The target is the damage-inducible protein DinB from Bacteroidota, or possibly one domain of it. Its binding site combines strands and helices rich in hydrophobic side chains with nearby histidines and a proline-containing loop.

Target sequence: MIKKALLGEFLHEAENTRKILKAIPDSALDWKPSEKNWTTGQLASHIAEVYNWYEPTFNQDTFDMGAYKYDKGDISKTENILAKFEENVANAQKALENSDENTYFNEWKMEMNGNILFPPSPKIQVIRGFLYNHLYHHRGELVVYLRSTGNKVPGLYGPTADDKI

Starting nanobody: QVQLQESGGGLVQAGGSLRLSCAGSGRTLINFVMAWFRQAPGKEREFVSSIYVKDGRTVYRDSVKGRFTIARDNAANAVYLQMNSLKPEDTAVYYCAALDLMRFEMYWGQGTQVTVSS

The two are predicted to dock like this:
């Protein structure tokens, strides 16, 4: 029941994320709102990277920050970010499909070199917060980045100012 | 972009107390996990305690439970480690660390020496 709902949401929202990523022209990738913010490319690359967190979150009880490697590749072209996104989404889908929903209420923790860094939390809360809600938060930021760089924003949940009514 | 400054270290006799402080600058720490690590000479850096600043949930290394208390002061953009009933094995350089949960980035302070004499 919970797994089927999470998979349905994942498939629908991954398509929405794809639409937004495809809307980024290469010329927008170096833009940032301030020195305290990521560039468009960094934000988009991060969105793609969150899908790599699905396997350790769904199918393990521990995420080791000390062993974590982030290879964003060349983020100067949207096509490279999209290629990473597609690879990571495919792997995340398999991780979710292979997951055991009987474990979703197990404790999950984040470690640093074998030491607990983040308090143990029910895995389902981590799935909701660090994967799903986290993606939607950043995707909402990316909409503002597209607007701020003078680019059209695809309709995800309804018409945008760029859509004809 | 987050800068961390530890203070409050020093020399204390066994059974004594110290309070370490870690002040953050550059950004507010509300969405961070703040942690204390320590490193004794010739040993690997080890976790001591952490706090999720937003909701106050804490984690402690077993050997310090009941003796150490981590606390937050959001108005001061700081966290503290109250260390009671100190033992010689608590002697180490203590490092403040900050994990940005929104960016998955880790920041470190320079460390403060704590020395517990027998």
């Amino acid at each position: 029941m919970i797994k089927k709902a999470l998979l349905g949401e994942f498939l629908h929202e991954a398509e929405n994320t794809r639409k937004i990523l495809k809307a980024i022209p290469d010329s927008a990738l170096d833009w940032k709102p301030s020195e305290k913010n990521w560039t468009t490319g960094q934000l988009a690359s991060h969105i793609a990277e969150v899908y790599n967190w699905y396997e350790p979150t769904f199918n393990q009880d521990t995420f080791d920050m000390g062993a974590y490697k982030y290879d964003k590749g060349d983020i100067s072209k949207t096509e490279n970010i999209l290629a990473k996104f597609e690879e990571n989404v495919a792997n995340a889908q398999k991780a979710l499909e292979n997951s055991d929903e009987n474990t979703y209420f197990n404790e999950w923790k984040m470690e640093m070199n074998g030491n607990i860094l983040f308090p143990p939390s029910p895995k389902i809360q981590v799935i909701r917060g660090f994967l799903y809600n986290h993606l939607y938060h950043h995707r909402g930021e990316l909409v503002v980045y597209l607007r701020s760089t003078g680019n059209k924003v695809p309709g995800l949940y309804g018409p945008t100012a760029d859509d004809k009514i | 972009q987050v800068q961390l400054q530890e203070s409050g270290g020093g020399l204390v006799q066994a059974g004594g107390s110290l309070r370490l402080s870690c002040a953050g600058s550059g950004r507010t720490l509300i969405n961070f996990v703040m942690a204390w690590f320590r490193q004794a000479p010739g040993k690997e850096r080890e976790f001591v305690s952490s706090i999720y600043v937003k909701d106050g949930r804490t984690v402690y290394r077993d050997s310090v439970k009941g003796r150490f208390t981590i606390a937050r002061d959001n108005a001061a953009n700081a966290v503290y480690l109250q260390m009671n009933s100190l033992k010689p094995e608590d002697t180490a350089v203590y490092y403040c660390a900050a994990l940005d949960l929104m960016r998955f980035e880790m920041y470190w302070g320079q460390g403060t020496q704590v020395t517990v004499s027998s």

Residues are numbered sequentially along each chain, not by an antibody scheme. All structures and outcomes here are computed, with nothing measured in a lab. Each variant is built from and compared with the best design so far, called the reference.

## Threonine at 59

What does Val59Thr do in the binder's CDR2? Predicted binding is weaker, so valine stays. Valine rests against the target's Ile116 and Pro119. Threonine swaps a methyl for a hydroxyl, which may weaken that packing, but the variant has no reliable placement to confirm it.

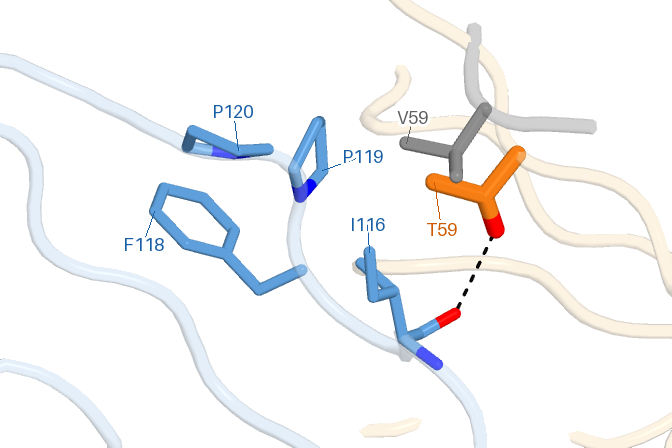
Val59Thr near target Ile116 and Pro119, with the old side chain gray, the new one orange and target residues blue. The close-ups each come from a single predicted structure, whose polar contacts are dashed; the text follows the consensus of the predictions, so the two can differ.

## Isoleucine at 104

How does Phe104Ile fare in CDR3? Predicted binding is about the same, and the reference stands. Phenylalanine sits in a target pocket formed by Trp53, Phe63, Met65, Tyr68 and Met110. Isoleucine touches all but Met110, suggesting that the pocket does not require an aromatic ring.

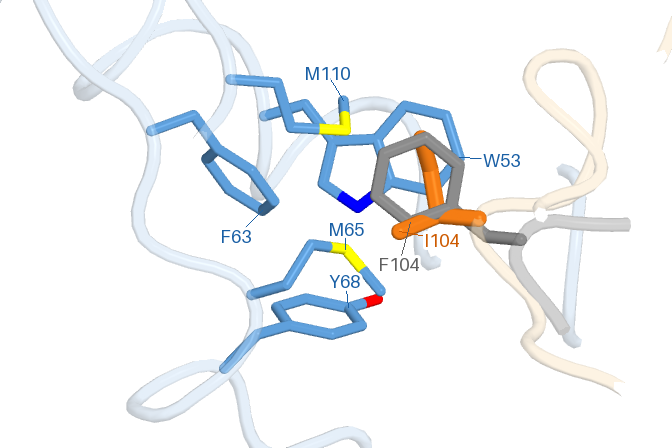
Phe104Ile among target Trp53, Phe63, Met65, Tyr68 and Met110.

## Aspartate at 35

What about Ala35Asp in CDR1? It is computed to be strongly unfavorable. Alanine only grazes the target's Leu117. The variant cannot be placed with confidence, but burying a charge beside that leucine would probably be costly.

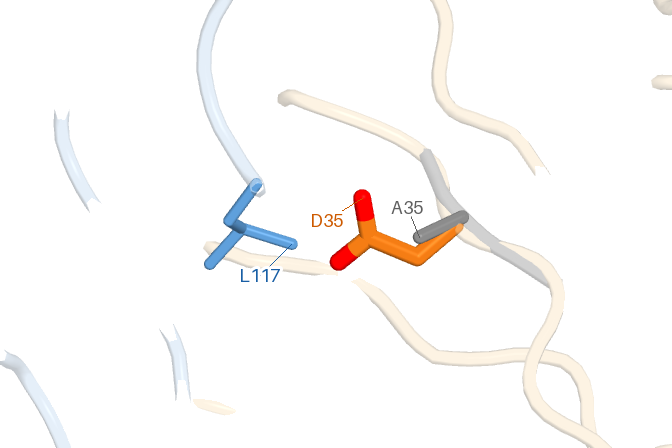
Ala35Asp, overlaid on the reference pose, beside target Leu117.

## Tryptophan at 57

How does the binder take Arg57Trp in CDR2? It is predicted to bind far worse, with no dependable pose. Arginine lies against the target's Pro119 and hydrogen-bonds to Ser121. A rigid, bulky indole probably cannot reproduce that flexible polar reach.

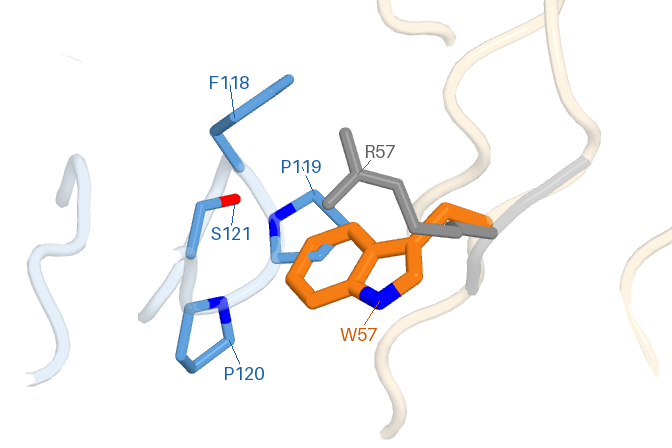
Arg57Trp, overlaid on the reference pose, near target Pro119 and Ser121.

## Positions 50, 52 and 57

What happens when Ser50Gly, Tyr52Phe and Arg57Gly come together in CDR2? Predicted binding is much weaker, and the pose is uncertain. In the reference, Ser50 hydrogen-bonds to the backbone of target Leu117, Tyr52 meets target Phe118, and Arg57 holds the adjoining loop. Each mutation strips away a polar group, but their effects cannot be separated.

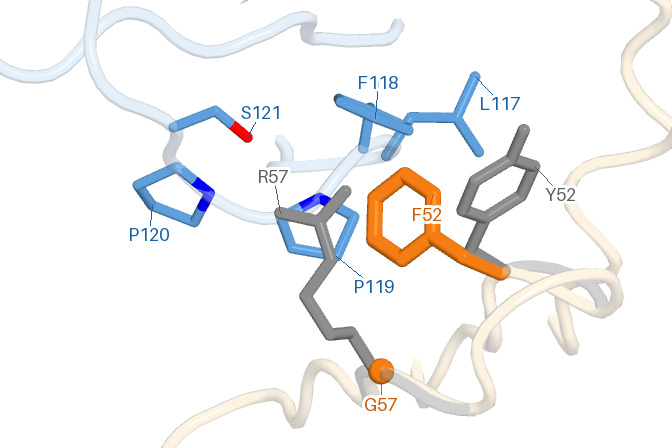
Arg57Gly and Tyr52Phe, overlaid on the reference pose, along target Leu117 to Ser121.

## Leucine at 50

What does Ser50Leu do? This variant is expected to be a much weaker binder and finds no convincing pose. Leucine's side chain cannot make serine's hydrogen bond to the backbone of target Leu117, and it may crowd the strand too.

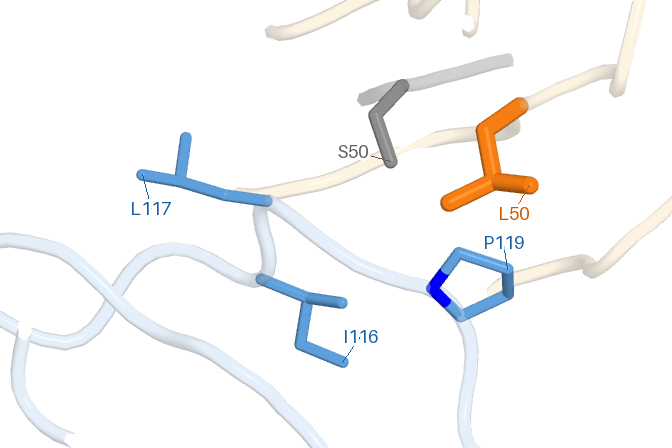
Ser50Leu beside target Ile116, Leu117 and Pro119.

## Leucine at 104

How does Phe104Leu compare? It is predicted to bind better and replaces the starting design as the reference. Leucine keeps phenylalanine's pocket partners and adds the target's Phe130, although binder Phe37 loses touch with target Met112. The branched, nonplanar side chain may follow the pocket's shape more closely.

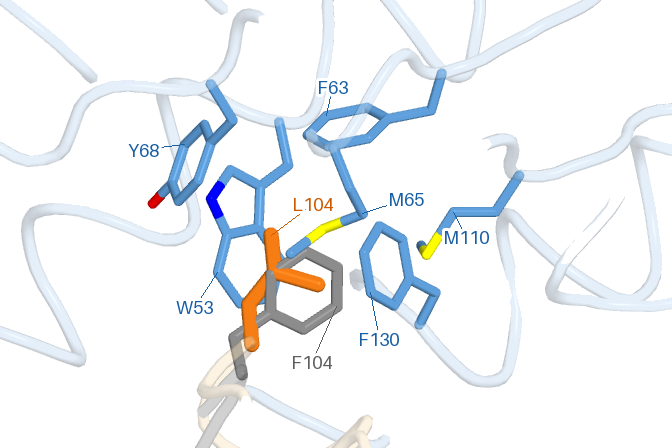
Phe104Leu among target Trp53, Phe63, Met65, Tyr68, Met110 and Phe130.

## Positions 50, 99 and 104

What comes of combining Ser50Ala, Leu99Phe and Leu104Arg? The set is computed to be highly unfavorable, leaving no trustworthy pose. It removes serine's hydroxyl, enlarges a residue lying against target Met65 and Leu117, and puts a charge on the residue that fills the hydrophobic pocket. Any of these could contribute.

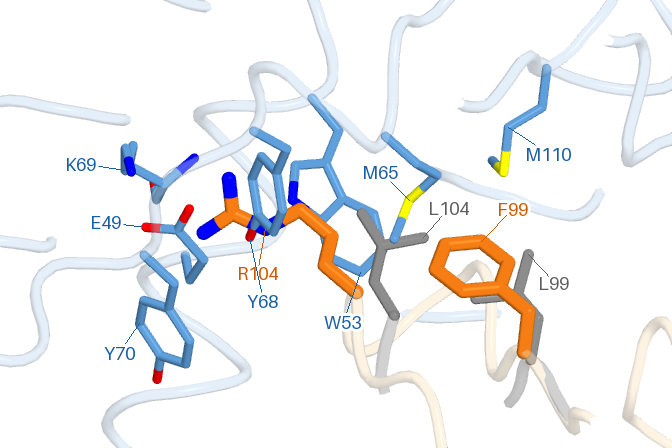
Leu104Arg and Leu99Phe, overlaid on the reference pose, near target Trp53, Met65, Tyr68 and Met110.

## Threonine at 59, with Leu104

What does Val59Thr do now that the binder carries Leu104? Predicted binding is stronger, and the mutation is kept. Threonine gives up valine's contact with target Pro119, but stays against Ile116 and hydrogen-bonds to its backbone. That bond plausibly explains the gain, though the contacts do not reveal why the outcome depends on position 104.

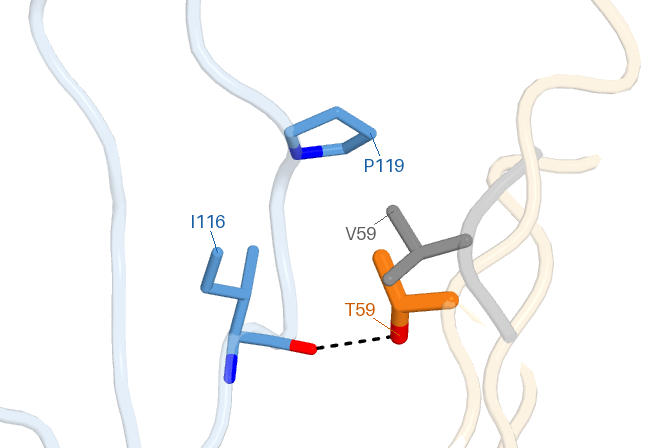
Val59Thr beside target Ile116 and Pro119.

## Isoleucine at 104, with Thr59

Does moving a side-chain branch with Leu104Ile matter? The variant is predicted to bind worse, so leucine remains. Isoleucine retains the rest of the pocket but loses the target's Met110. Branching closer to the backbone may put that methionine out of reach.

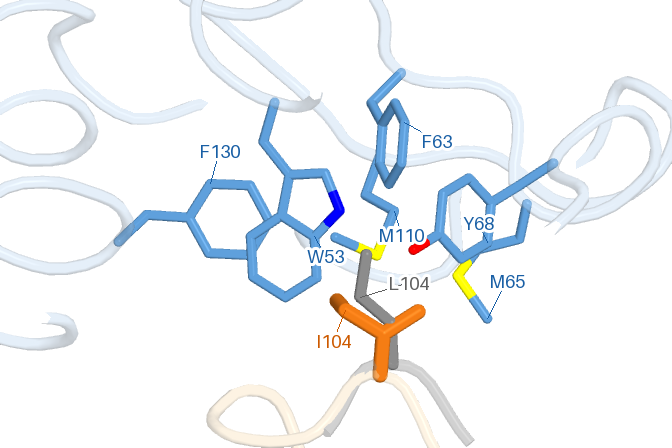
Leu104Ile in the target pocket that includes Trp53, Met110 and Phe130.

## Positions 28, 101 and 104

What if Thr28Ser and Leu101Val accompany Leu104Ile? Predicted binding is essentially unchanged, and the reference holds. Position 28 has no stable target contact either way. Val101 keeps target Met110 and Phe118 and adds Phe130, while Ile104 again loses Met110.

Nearby, binder Met102 trades its contacts with target His46 and His137 for Phe130, and binder Met106 gains target Met65. The accompanying mutations appear to offset isoleucine's cost.

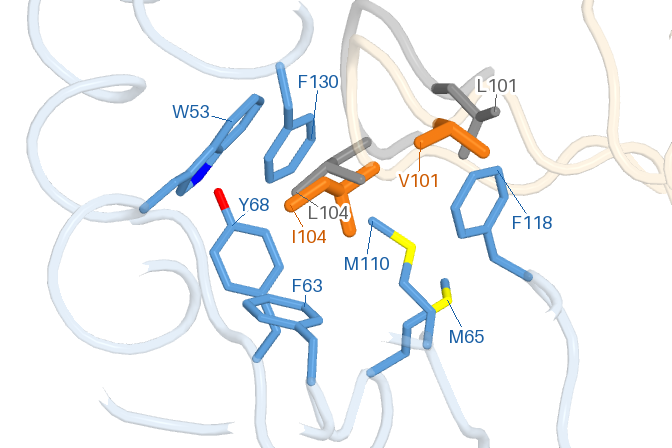
Leu104Ile and Leu101Val near target Trp53, Met110, Phe118 and Phe130.

## Positions 59, 104 and 105

How do Thr59Gly, Leu104Phe and Glu105Gly fare together? The result is expected to be a far weaker binder, with its placement unresolved. Glycine removes threonine's hold on target Ile116, and phenylalanine undoes the earlier pocket change. Binder Glu105 merely brushes target Trp38, but glycine there could loosen CDR3. No single mutation can be blamed.

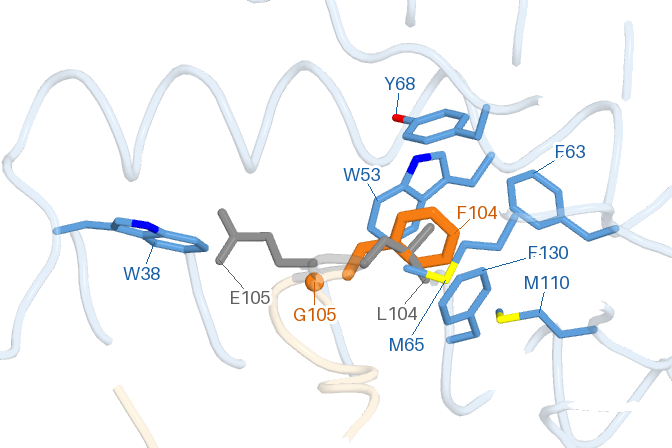
Leu104Phe and Glu105Gly near target Trp38, Trp53 and Phe130.

## Histidine at 50

What is the effect of Ser50His? It is computed to be very unfavorable, and no clear pose emerges. In this reference, serine hydrogen-bonds to the backbone of target Ile116 and Leu117. Histidine can form hydrogen bonds too, but like leucine it is probably too large here.

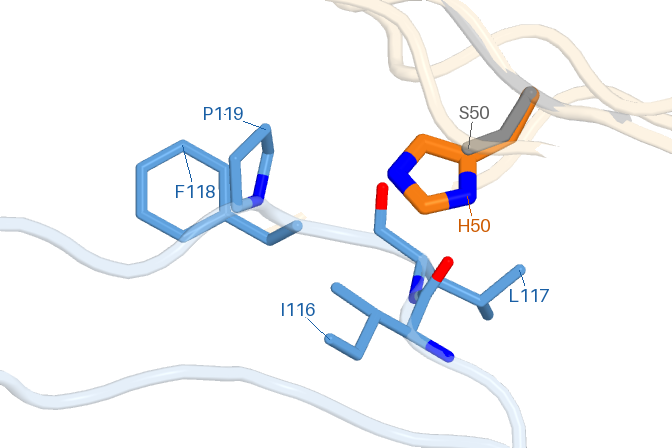
Ser50His, overlaid on the reference pose, along target Ile116 to Pro119.

## Positions 26, 101 and 104

What happens when Gly26Leu joins Leu101Val and Leu104Ile? This variant is predicted to bind better and becomes the reference. Gly26 skims the target's Lys36, whereas Leu26 has no lasting contact. Val101 keeps target Met110 and Phe118, and Ile104 loses Met110.

Binder Met102 and Met106 shift partners as they do in the Thr28Ser combination, and Ser50 loses its bond to target Leu117. These contacts do not readily explain the gain. The two combinations differ only in CDR1, hinting at an indirect effect of that loop.

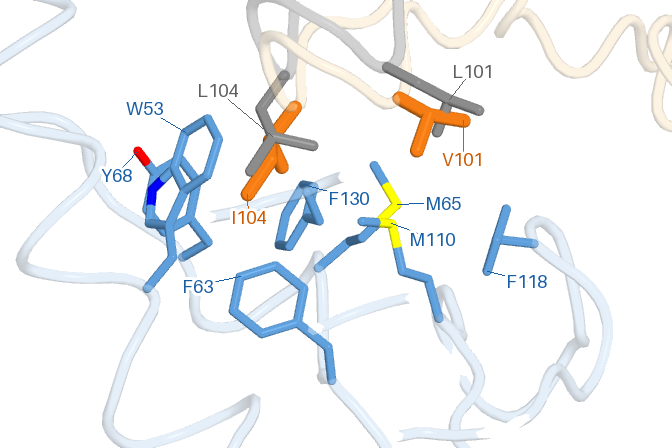
Leu104Ile and Leu101Val among target Met65, Met110, Phe118 and Phe130.

## Histidine at 52

How does Tyr52His play out? Predicted binding is far weaker, with no reliable pose. Tyrosine lies against the target's Phe118 and Pro119, and the smaller, more polar histidine probably covers that nonpolar surface poorly.

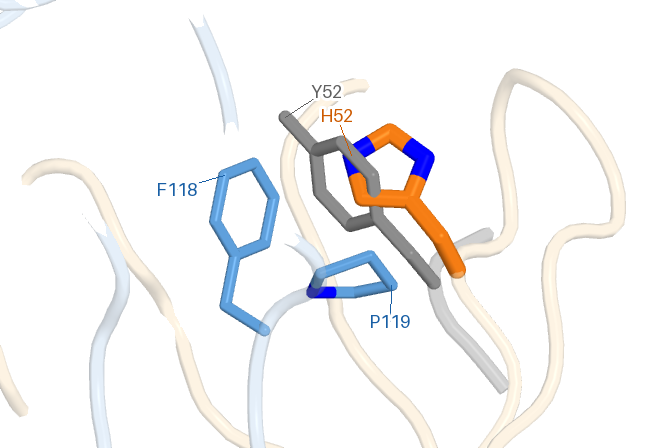
Tyr52His beside target Phe118 and Pro119.

## Tryptophan at 103

What does Arg103Trp do in CDR3? The variant is predicted to bind much worse. Tryptophan keeps arginine's partners, target Trp38 and His46, and adds Leu43 and His138. Binder Val101 trades target Met110 for Phe130, while binder Met102 leaves Phe130 and regains its backbone bond to His46. The contacts alone do not account for the drop, though the ring may strain the loop or the lost charge may matter.

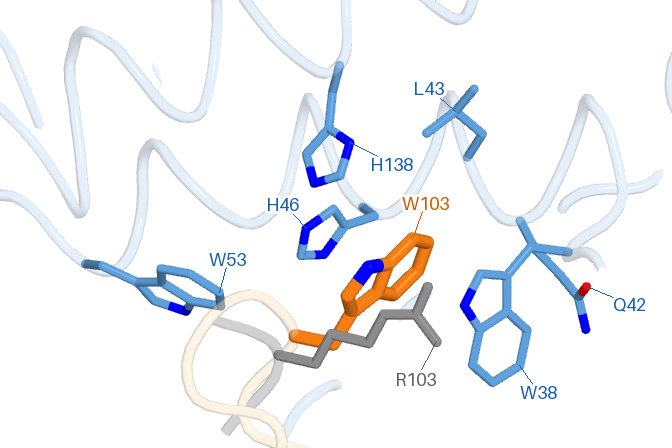
Arg103Trp near target Trp38, Leu43, His46 and His138.

## Glutamine at 104

How does the pocket respond to Ile104Gln? The mutation is computed to be strongly unfavorable, so isoleucine stays. Glutamine still meets target Trp53, Met65 and Tyr68 but loses Phe63 and Phe130. Other contacts shift, with binder Phe37 and Ser50 regaining target Leu117, but these apparently cannot pay for an amide in a hydrophobic pocket.

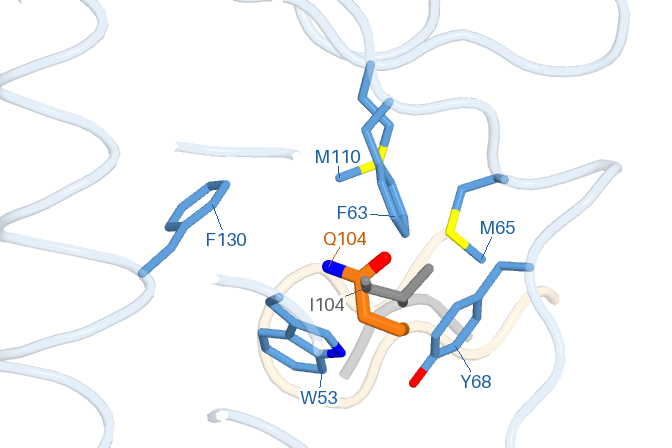
Ile104Gln among target Trp53, Phe63, Met65, Tyr68 and Phe130.

## What the predictions favor

The best design carries Gly26Leu, Val59Thr, Leu101Val and Phe104Ile. It is predicted to bind far better than the start, with moderate confidence in the modelled interface.

Final nanobody: QVQLQESGGGLVQAGGSLRLSCAGSLRTLINFVMAWFRQAPGKEREFVSSIYVKDGRTTYRDSVKGRFTIARDNAANAVYLQMNSLKPEDTAVYYCAALDVMRIEMYWGQGTQVTVSS

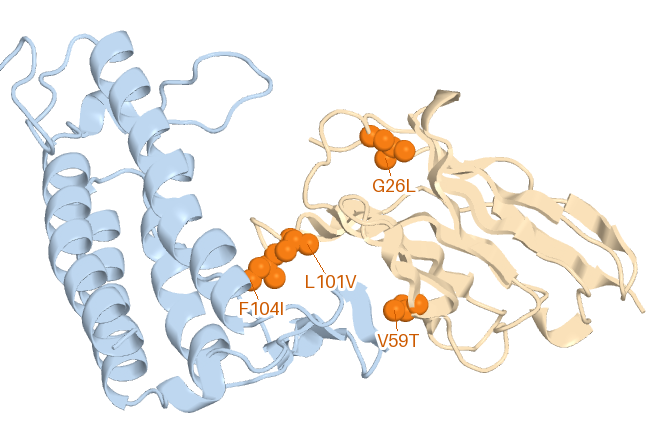
The final complex, with the target pale blue, the binder pale orange and side chains that differ from the start as orange spheres.

Along the target's Ile116 to Ser121, the predictions favor a CDR2 that mixes hydrogen bonds with packing. That means a small serine at 50 to reach the backbone, tyrosine at 52 over Phe118 and Pro119, and arginine at 57 bonding to the loop. Threonine at 59 adds a backbone bond, though its benefit depends on the rest of the binder.

In CDR3, they favor hydrophobic residues at 99, 101, 102 and 106, and arginine over tryptophan at 103. The pocket around target Trp53 and Phe63 prefers a branched hydrophobic residue at binder position 104: leucine does best as a single mutation, while isoleucine works alongside Val101 and Leu26. The predictions argue against bulk at 50, histidine at 52, tryptophan at 57 or 103, aspartate at 35, and a polar side chain at 104.